The target is ribonuclease H from Bacillota.

Target sequence: MRGVSIYCDGGVRGNGKENNLGAWAYTVEIDRDLYSNSKVVINTTNNIMEMTACIEALKSLDDYDLQVTIQTDSSYLLQGATNWIINWKKNDWMRGVNKDQPVLNKELWQELDELCSKFAKVEWVKIKGHSGNHGNELVDAMVNKVMDEYLEKEGGLNVN

Starting minibinder sequence: MIIVVQTFGIVDRDDGEELAVITLRLLSDGSVNFSLKLGERGREEEFRRETRRRAVRRLRRVLRNQPADTARDRRVRRAIEDAIDLLRR

Predicted structure:
């Protein structure tokens, strides 16, 4: 079974404000290739960007016989995908004491679950803020780089 | 004003060589700035203030000339297709 390694990350600038600037990034390491993708998203959250990076990475793969290893430093993504999702599915994606409110980001979680189910095996690895993890440092840099590129002025409106 | 920035890349893991890099910057006036680098030691081409239609036409021409023989070839093609899809939204 051929393996693929995914690193994913997301971030937001303008914490808690409307029209904030966010981005997601992923890398896919398969064979001799490192495939990368990053994108700016306006008006979002850290958790949504972390999930979106992972979803987009999985969508980039078209060989479902792969063993996928997903590496993230996001506790939200890891805990949701490996733990909370078990009860969410049992409770028809409802939360709260009375199970009367939908799970936060339910549609993204459903998409992630569906994507993961297509592959032969999906393994989740927690990266704990280690300064030596090159893959995590790379996607973090990509998130910052694409946001920096967004903030650069090009074309018609130049304030410099 | 830039409203979307997205970058696609493919790098050889063994030597760090960029095999393909495509950057799209969608502007608020509906135009696009984009850059494209394909192949080993390929020259980076930049296009500024193009219409989305013209950018799509350029990328479709590039796609027609891309081989599909290896898995790497198909990943390069996928990146070009994703760029086209972004421009057509």
């Amino acid at each position: 079974m051929r393996g693929v390694s995914i690193y994913c990350d997301g971030g937001v600038r303008g914490n808690g404000k409307e029209n904030n600037l966010g981005a997601w990034a992923y890398t896919v390491e398969i064979d001799r290739d490192l495939y990368s993708n990053s994108k700016v998203v306006i008006n979002t959250t850290n958790n949504i960007m972390e999930m979106t990076a992972c979803i987009e990475a999985l969508k980039s793969l078209d060989d479902y016989d792969l063993q996928v290893t997903i590496q993230t430093d996001s506790s939200y993504l890891l805990q949701g995908a490996t733990n909370w999702i078990i009860n969410w599915k049992k409770n028809d994606w409802m939360r709260g004491v009375n199970k009367d409110q939908p799970v936060l980001n339910k549609e993204l979680w459903q998409e992630l679950d569906e994507l993961c189910s297509k592959f032969a095996k999906v393994e989740w690895v927690k990266i704990k803020g280690h300064s030596g993890n090159h893959g995590n440092e790379l996607v973090d840099a990509m998130v910052n780089k694409v946001m920096d590129e967004y903030l650069e002025k090009e074309g018609g409106l130049n304030v410099n | 004003m830039i409203i979307v920035v997205q970058t696609f890349g493919i790098v050889d893991r063994d030597d760090g060589e960029e095999l393909a890099v495509i950057t799209l910057r969608l502007l608020s006036d509906g135009s696009v700035n984009f850059s494209l680098k394909l192949g080993e030691r390929g020259r980076e081409e930049e296009f500024r203030r193009e219409t989305r239609r013209r950018a799509v036409r350029r990328l479709r021409r590039v796609l027609r000339n891309q081989p599909a023989d290896t898995a790497r070839d198909r990943r390069v093609r996928r990146a070009i297709e994703d760029a086209i899809d972004l421009l057509r939204r």

All structures and binding changes here are computed predictions, not experimental observations.

## Round 1

Is binding better after V5→G and R72→N, or not? It is predicted to be far worse, and the starting design remains the parent sequence.

No reliable complex emerges. In the parent, binder V5 rests against the target's V146, E149 and Y150, while binder R72 forms a salt bridge with target D33. Glycine has no side chain to pack and asparagine has no charge, so either could be responsible.

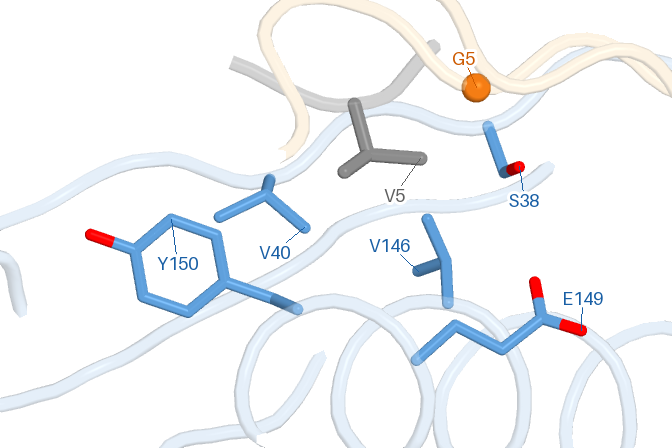
V5→G near target V40, V146, E149 and Y150, with the old side chain gray, the new residue orange and the target's residues blue. Here and below, any dashes link polar atoms that lie close in one sampled model; the discussion ignores those that don't recur across predictions.

## Round 2

Which direction does binding move with N33→R and D82→L? The prediction stays about flat, so neither is kept.

Binder R33 gains a salt bridge with target E154, and L82 gives up a faint contact with target Y35. Some loop packing against target R32 and D33 also disappears, possibly offsetting the gain.

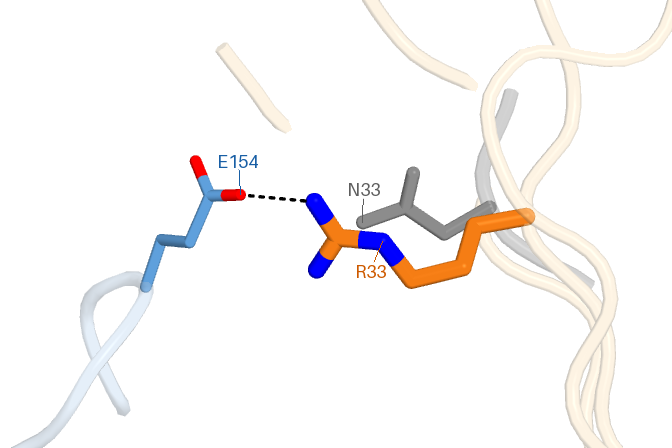
Binder N33→R beside target E154.

## Round 3

Before R13→Q and R72→K are ordered, do they hurt binding? Yes, predicted binding suffers, and both are dropped.

Binder Q13 keeps the backbone hydrogen bond with target R32, but loses the arginine's salt bridge with target E29 and its hydrogen bond to the D31 backbone. Binder K72 no longer pairs with target D33. This acidic patch seems to suit arginine, though the two effects cannot be separated.

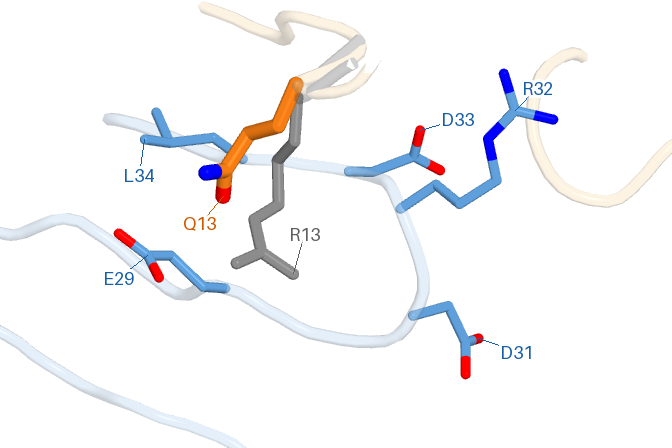
R13→Q near target E29, D31, R32, D33 and L34.

## Round 4

Will the target be bound less tightly after F8→W? No, more tightly according to the model, and W8 enters the parent sequence.

Both rings lie against target N37, from the binder's first strand, and the larger tryptophan may cover it better. Meanwhile, binder R75 trades salt bridges with target D31 and D33 for a hydrogen bond to the target's S60 backbone. These contacts do not fully explain the gain.

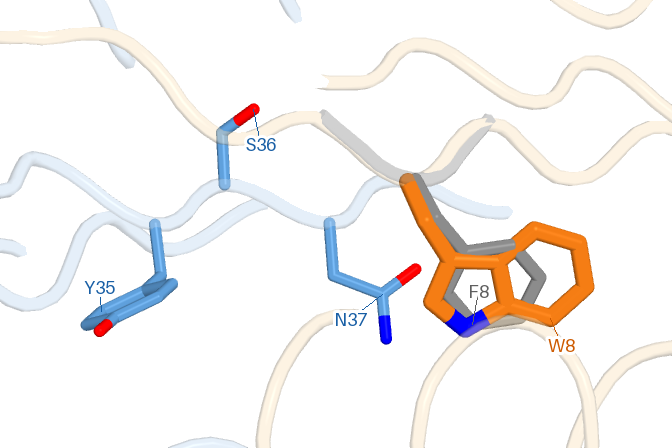
F8→W beside target Y35, S36 and N37.

## Round 5

Is binding enhanced by M1→K with Q6→D? No, it is predicted to be greatly diminished, and the parent stands.

The model cannot place this binder with confidence. Its M1 has no stable contact to lose, whereas Q6 hydrogen-bonds to target N37 and lies against K39. Aspartate is shorter and a poor strand former, making it the likelier, but unproven, cause.

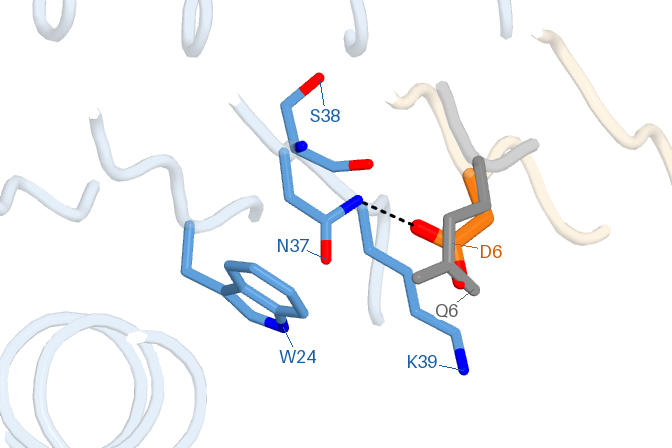
Q6→D near target W24, N37, S38 and K39.

## Round 6

Is binding lost with I2→K and I10→Y? Yes, computed binding declines steeply, so both are discarded.

Binder I2 offers a nonpolar surface to target Y150, and lysine abandons that contact. Binder Y10 still meets target Y35, as isoleucine does, but binder R13 loses its salt bridge with target E29. Either replacement may contribute.

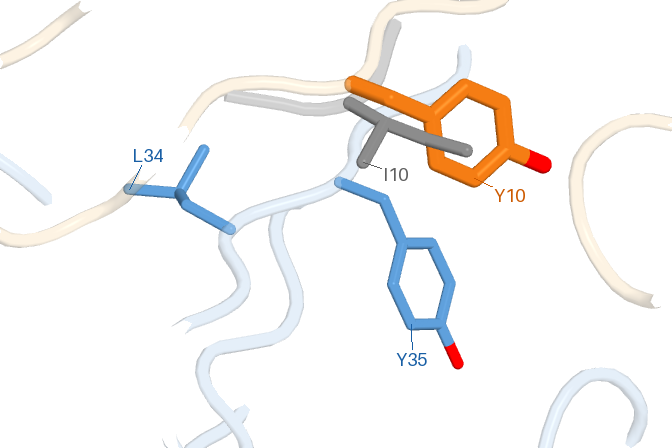
I10→Y beside target L34 and Y35.

## Round 7

Is binding better after I3→R and Q6→H, or not? It is predicted to be worse, and the parent is unchanged.

Binder position 3 only grazes target Y150 with either side chain, and H6 keeps glutamine's contacts with target N37 and K39. The contacts leave the decline unexplained.

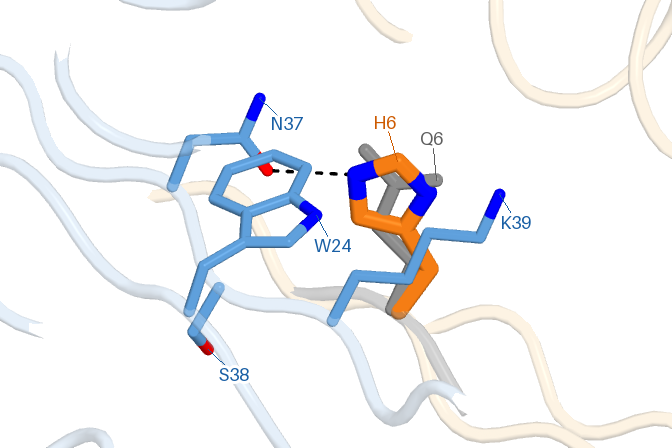
Q6→H near target W24, N37, S38 and K39.

## Round 8

Which way does binding move with I3→A and R72→K? Sharply downward in the prediction, so neither is carried forward.

Binder A3 remains marginal to target Y150. This time K72 retains the salt bridge with target D33, but not arginine's packing against it, and binder R75 loses its bond to the target's S60 backbone. Charge alone may be insufficient at 72, although alanine could also weaken the binder's first strand.

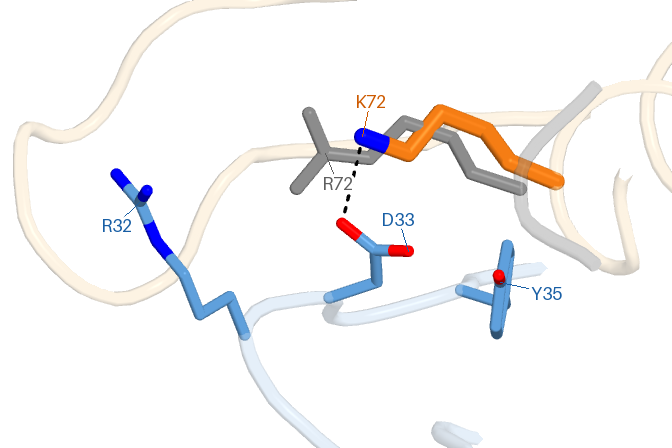
R72→K near target R32, D33 and Y35.

## Round 9

Would ordering V5→I with Q6→H mean a weaker binder? Yes, a much weaker one by prediction, and the pair is set aside.

Binder I5 adds packing against target V40 and E149, while H6 reaches target W24 and keeps the bond to N37. The extra contacts do not account for the loss. Histidine at 6 is common to this round and round 7, which makes it a suspect.

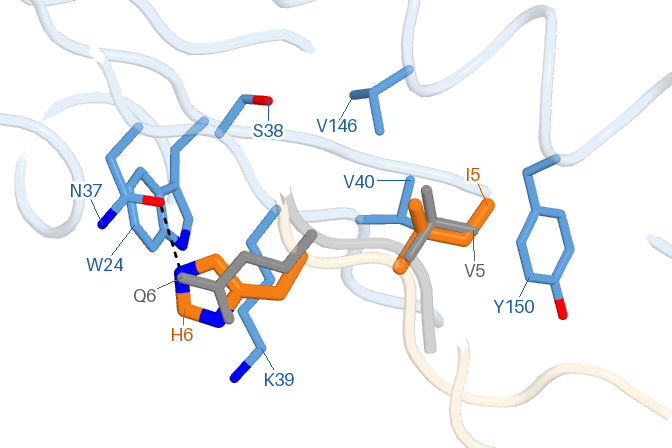
V5→I and Q6→H near target W24, N37, K39, V40, V146 and Y150.

## Round 10

Will the target be held less tightly after V11→F and R75→T? Yes, less tightly in the model, so the parent stays.

Binder F11 preserves backbone pairing with target L34 and reaches L138. Binder T75, much shorter than arginine, loses the packing on target Y35 and the bond to the S60 backbone. That loss may outweigh the new nonpolar contact, or the ring may itself disturb the fit.

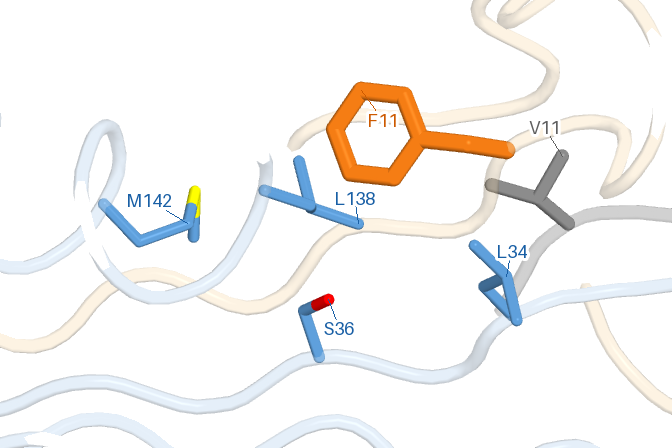
V11→F near target L34, S36, L138 and M142.

## Round 11

Do G9→P and R25→F enhance binding? No, predicted binding is greatly diminished, and this variant is dropped.

No dependable binding arrangement is found. In the parent, binder R25 only brushes target E149, but G9 pairs its backbone with target S36. Proline lacks the amide hydrogen used in strand pairing, so it is the more plausible cause.

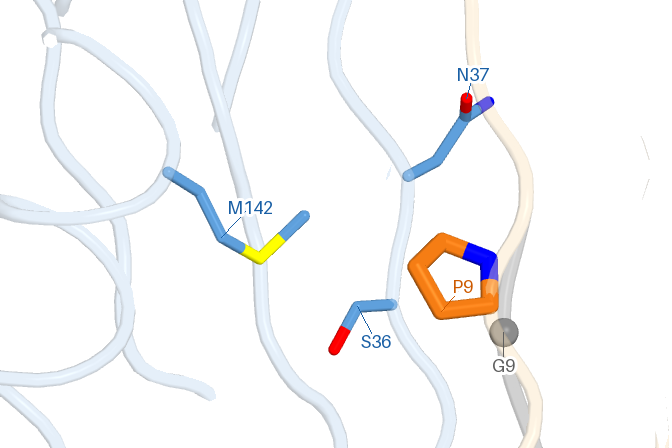
G9→P near target S36, N37 and M142.

## Round 12

Is binding lost with R72→Y? Yes, it is predicted to fall a long way, so arginine stays.

Binder Y72 loses the salt bridge and packing with target D33, and scarcely reaches Y35. The binder's R13 and D14 also lose some packing. This lone replacement suggests that pairing with D33 is worth more than removing a positive charge from beside target R32.

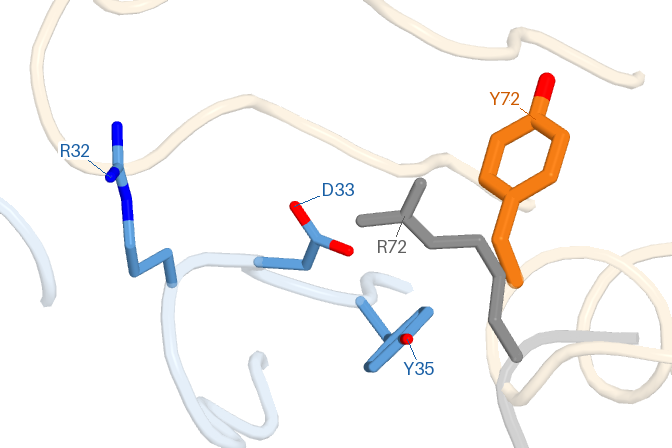
R72→Y near target R32, D33 and Y35.

## Round 13

Is binding better after R72→Q and R75→I, or not? The model makes it far worse, and neither is kept.

Binder Q72 substitutes a neutral hydrogen bond for the salt bridge with target D33. Binder I75 still touches target Y35 but cannot bond to the S60 backbone through its side chain. Binder D12 also loses its salt bridge with target R32. Removing both positive charges probably suits this acidic region poorly.

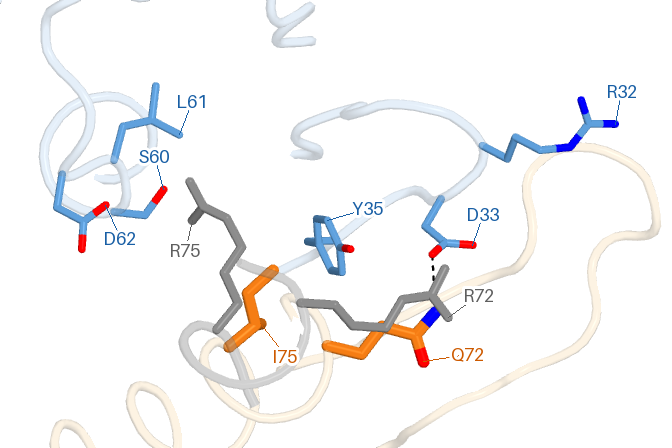
R72→Q and R75→I near target R32, D33, Y35, S60 and D62.

## Round 14

Which direction does binding move with D14→E and R25→F? Upward, the model predicts, and both join the parent sequence.

Binder E14 keeps aspartate's packing and salt bridge with target R32. Binder F25 turns a glancing contact into packing against target E149 and K153, whose side chains have nonpolar stems. Binder I2 also gains contact with target E154. Better coverage of this helix may explain the gain, though neither replacement is tested alone. That F25 is tolerated here points further to proline in round 11.

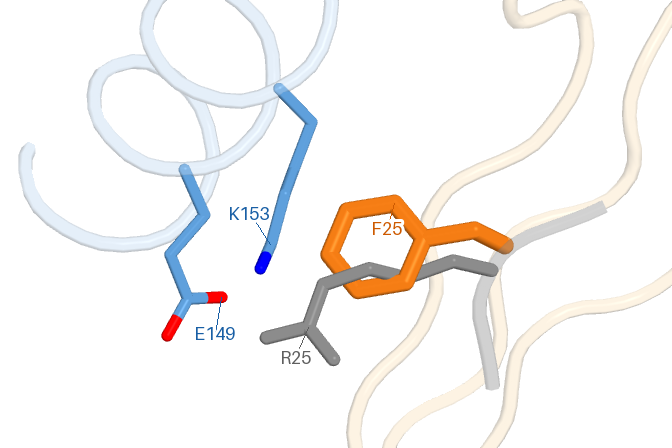
R25→F beside target E149 and K153.

## Round 15

Before V5→I is ordered, does it hurt binding? No, it is essentially neutral in the prediction, and V5 is retained.

Both branched side chains at this binder position pack against target V40, V146 and Y150, with the same backbone pairing to V40. This strengthens the case against H6 in round 9, although the parent has since changed.

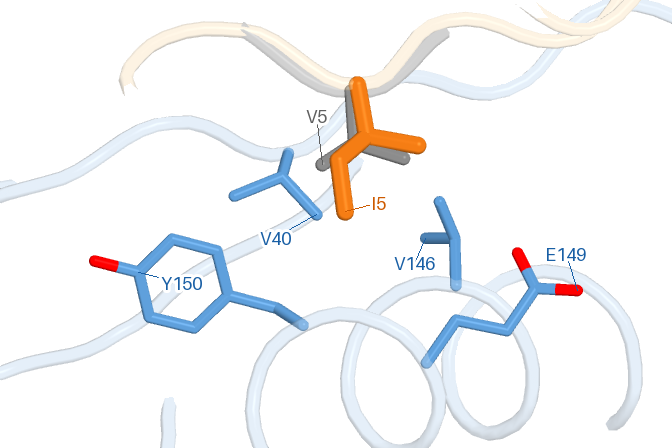
V5→I near target V40, V146, E149 and Y150.

## Round 16

Will the target be bound less tightly after V4→T and T7→E? No, it is predicted to be bound more tightly, and both are kept.

Binder T4 packs on target K39, which valine only skims, and hydrogen-bonds to the V40 backbone. Binder E7 preserves strand pairing with target S38 and adds a salt bridge with K145, despite the like charge of nearby E149. Either or both could supply the gain.

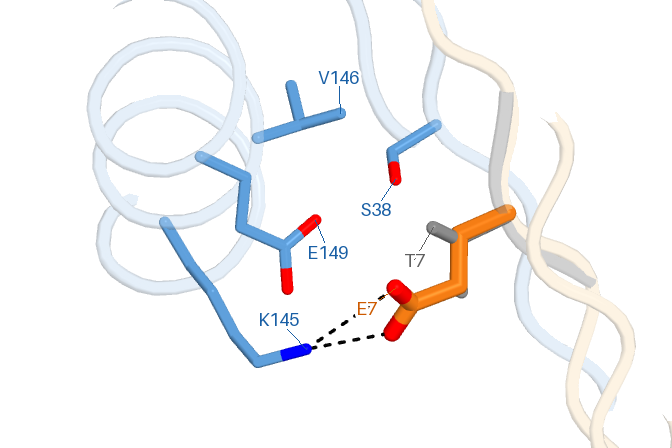
T7→E near target S38, K145, V146 and E149.

## What the target wants

The best design carries V4→T, T7→E, F8→W, D14→E and R25→F, and is predicted to bind far better than the start.

Final sequence: MIITVQEWGIVDREDGEELAVITLFLLSDGSVNFSLKLGERGREEEFRRETRRRAVRRLRRVLRNQPADTARDRRVRRAIEDAIDLLRR

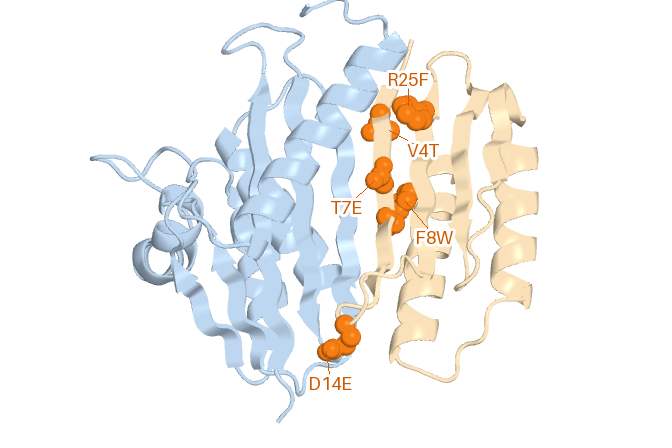
The final complex, with the target pale blue, the binder pale orange and side chains changed from the start as orange spheres.

The predictions favor a binder strand whose positions 5, 7, 9 and 11 pair with the backbone of target V40, S38, S36 and L34. Along it, they favor a hydrogen-bonding threonine at 4, glutamine at 6 and tryptophan at 8 against target N37, and glutamate at 7 facing target K145.

Against the target's helix from V146 to E154, the preferred binder side chains are nonpolar: isoleucine at 2, valine or isoleucine at 5, and phenylalanine at 25. At the other end, the model favors arginines at 13 and 72 for target E29 and D33, acidic residues at 12 and 14 beside target R32, and arginine at 75 against target Y35.

The predictions argue most directly against tyrosine at binder position 72, and every other substitute there also appears in a poorer design. On evidence from paired replacements, they discourage glycine at 5, aspartate or histidine at 6, proline at 9, and giving up I2, I3, R13 or R75. Added contacts alone do not guarantee better predicted binding.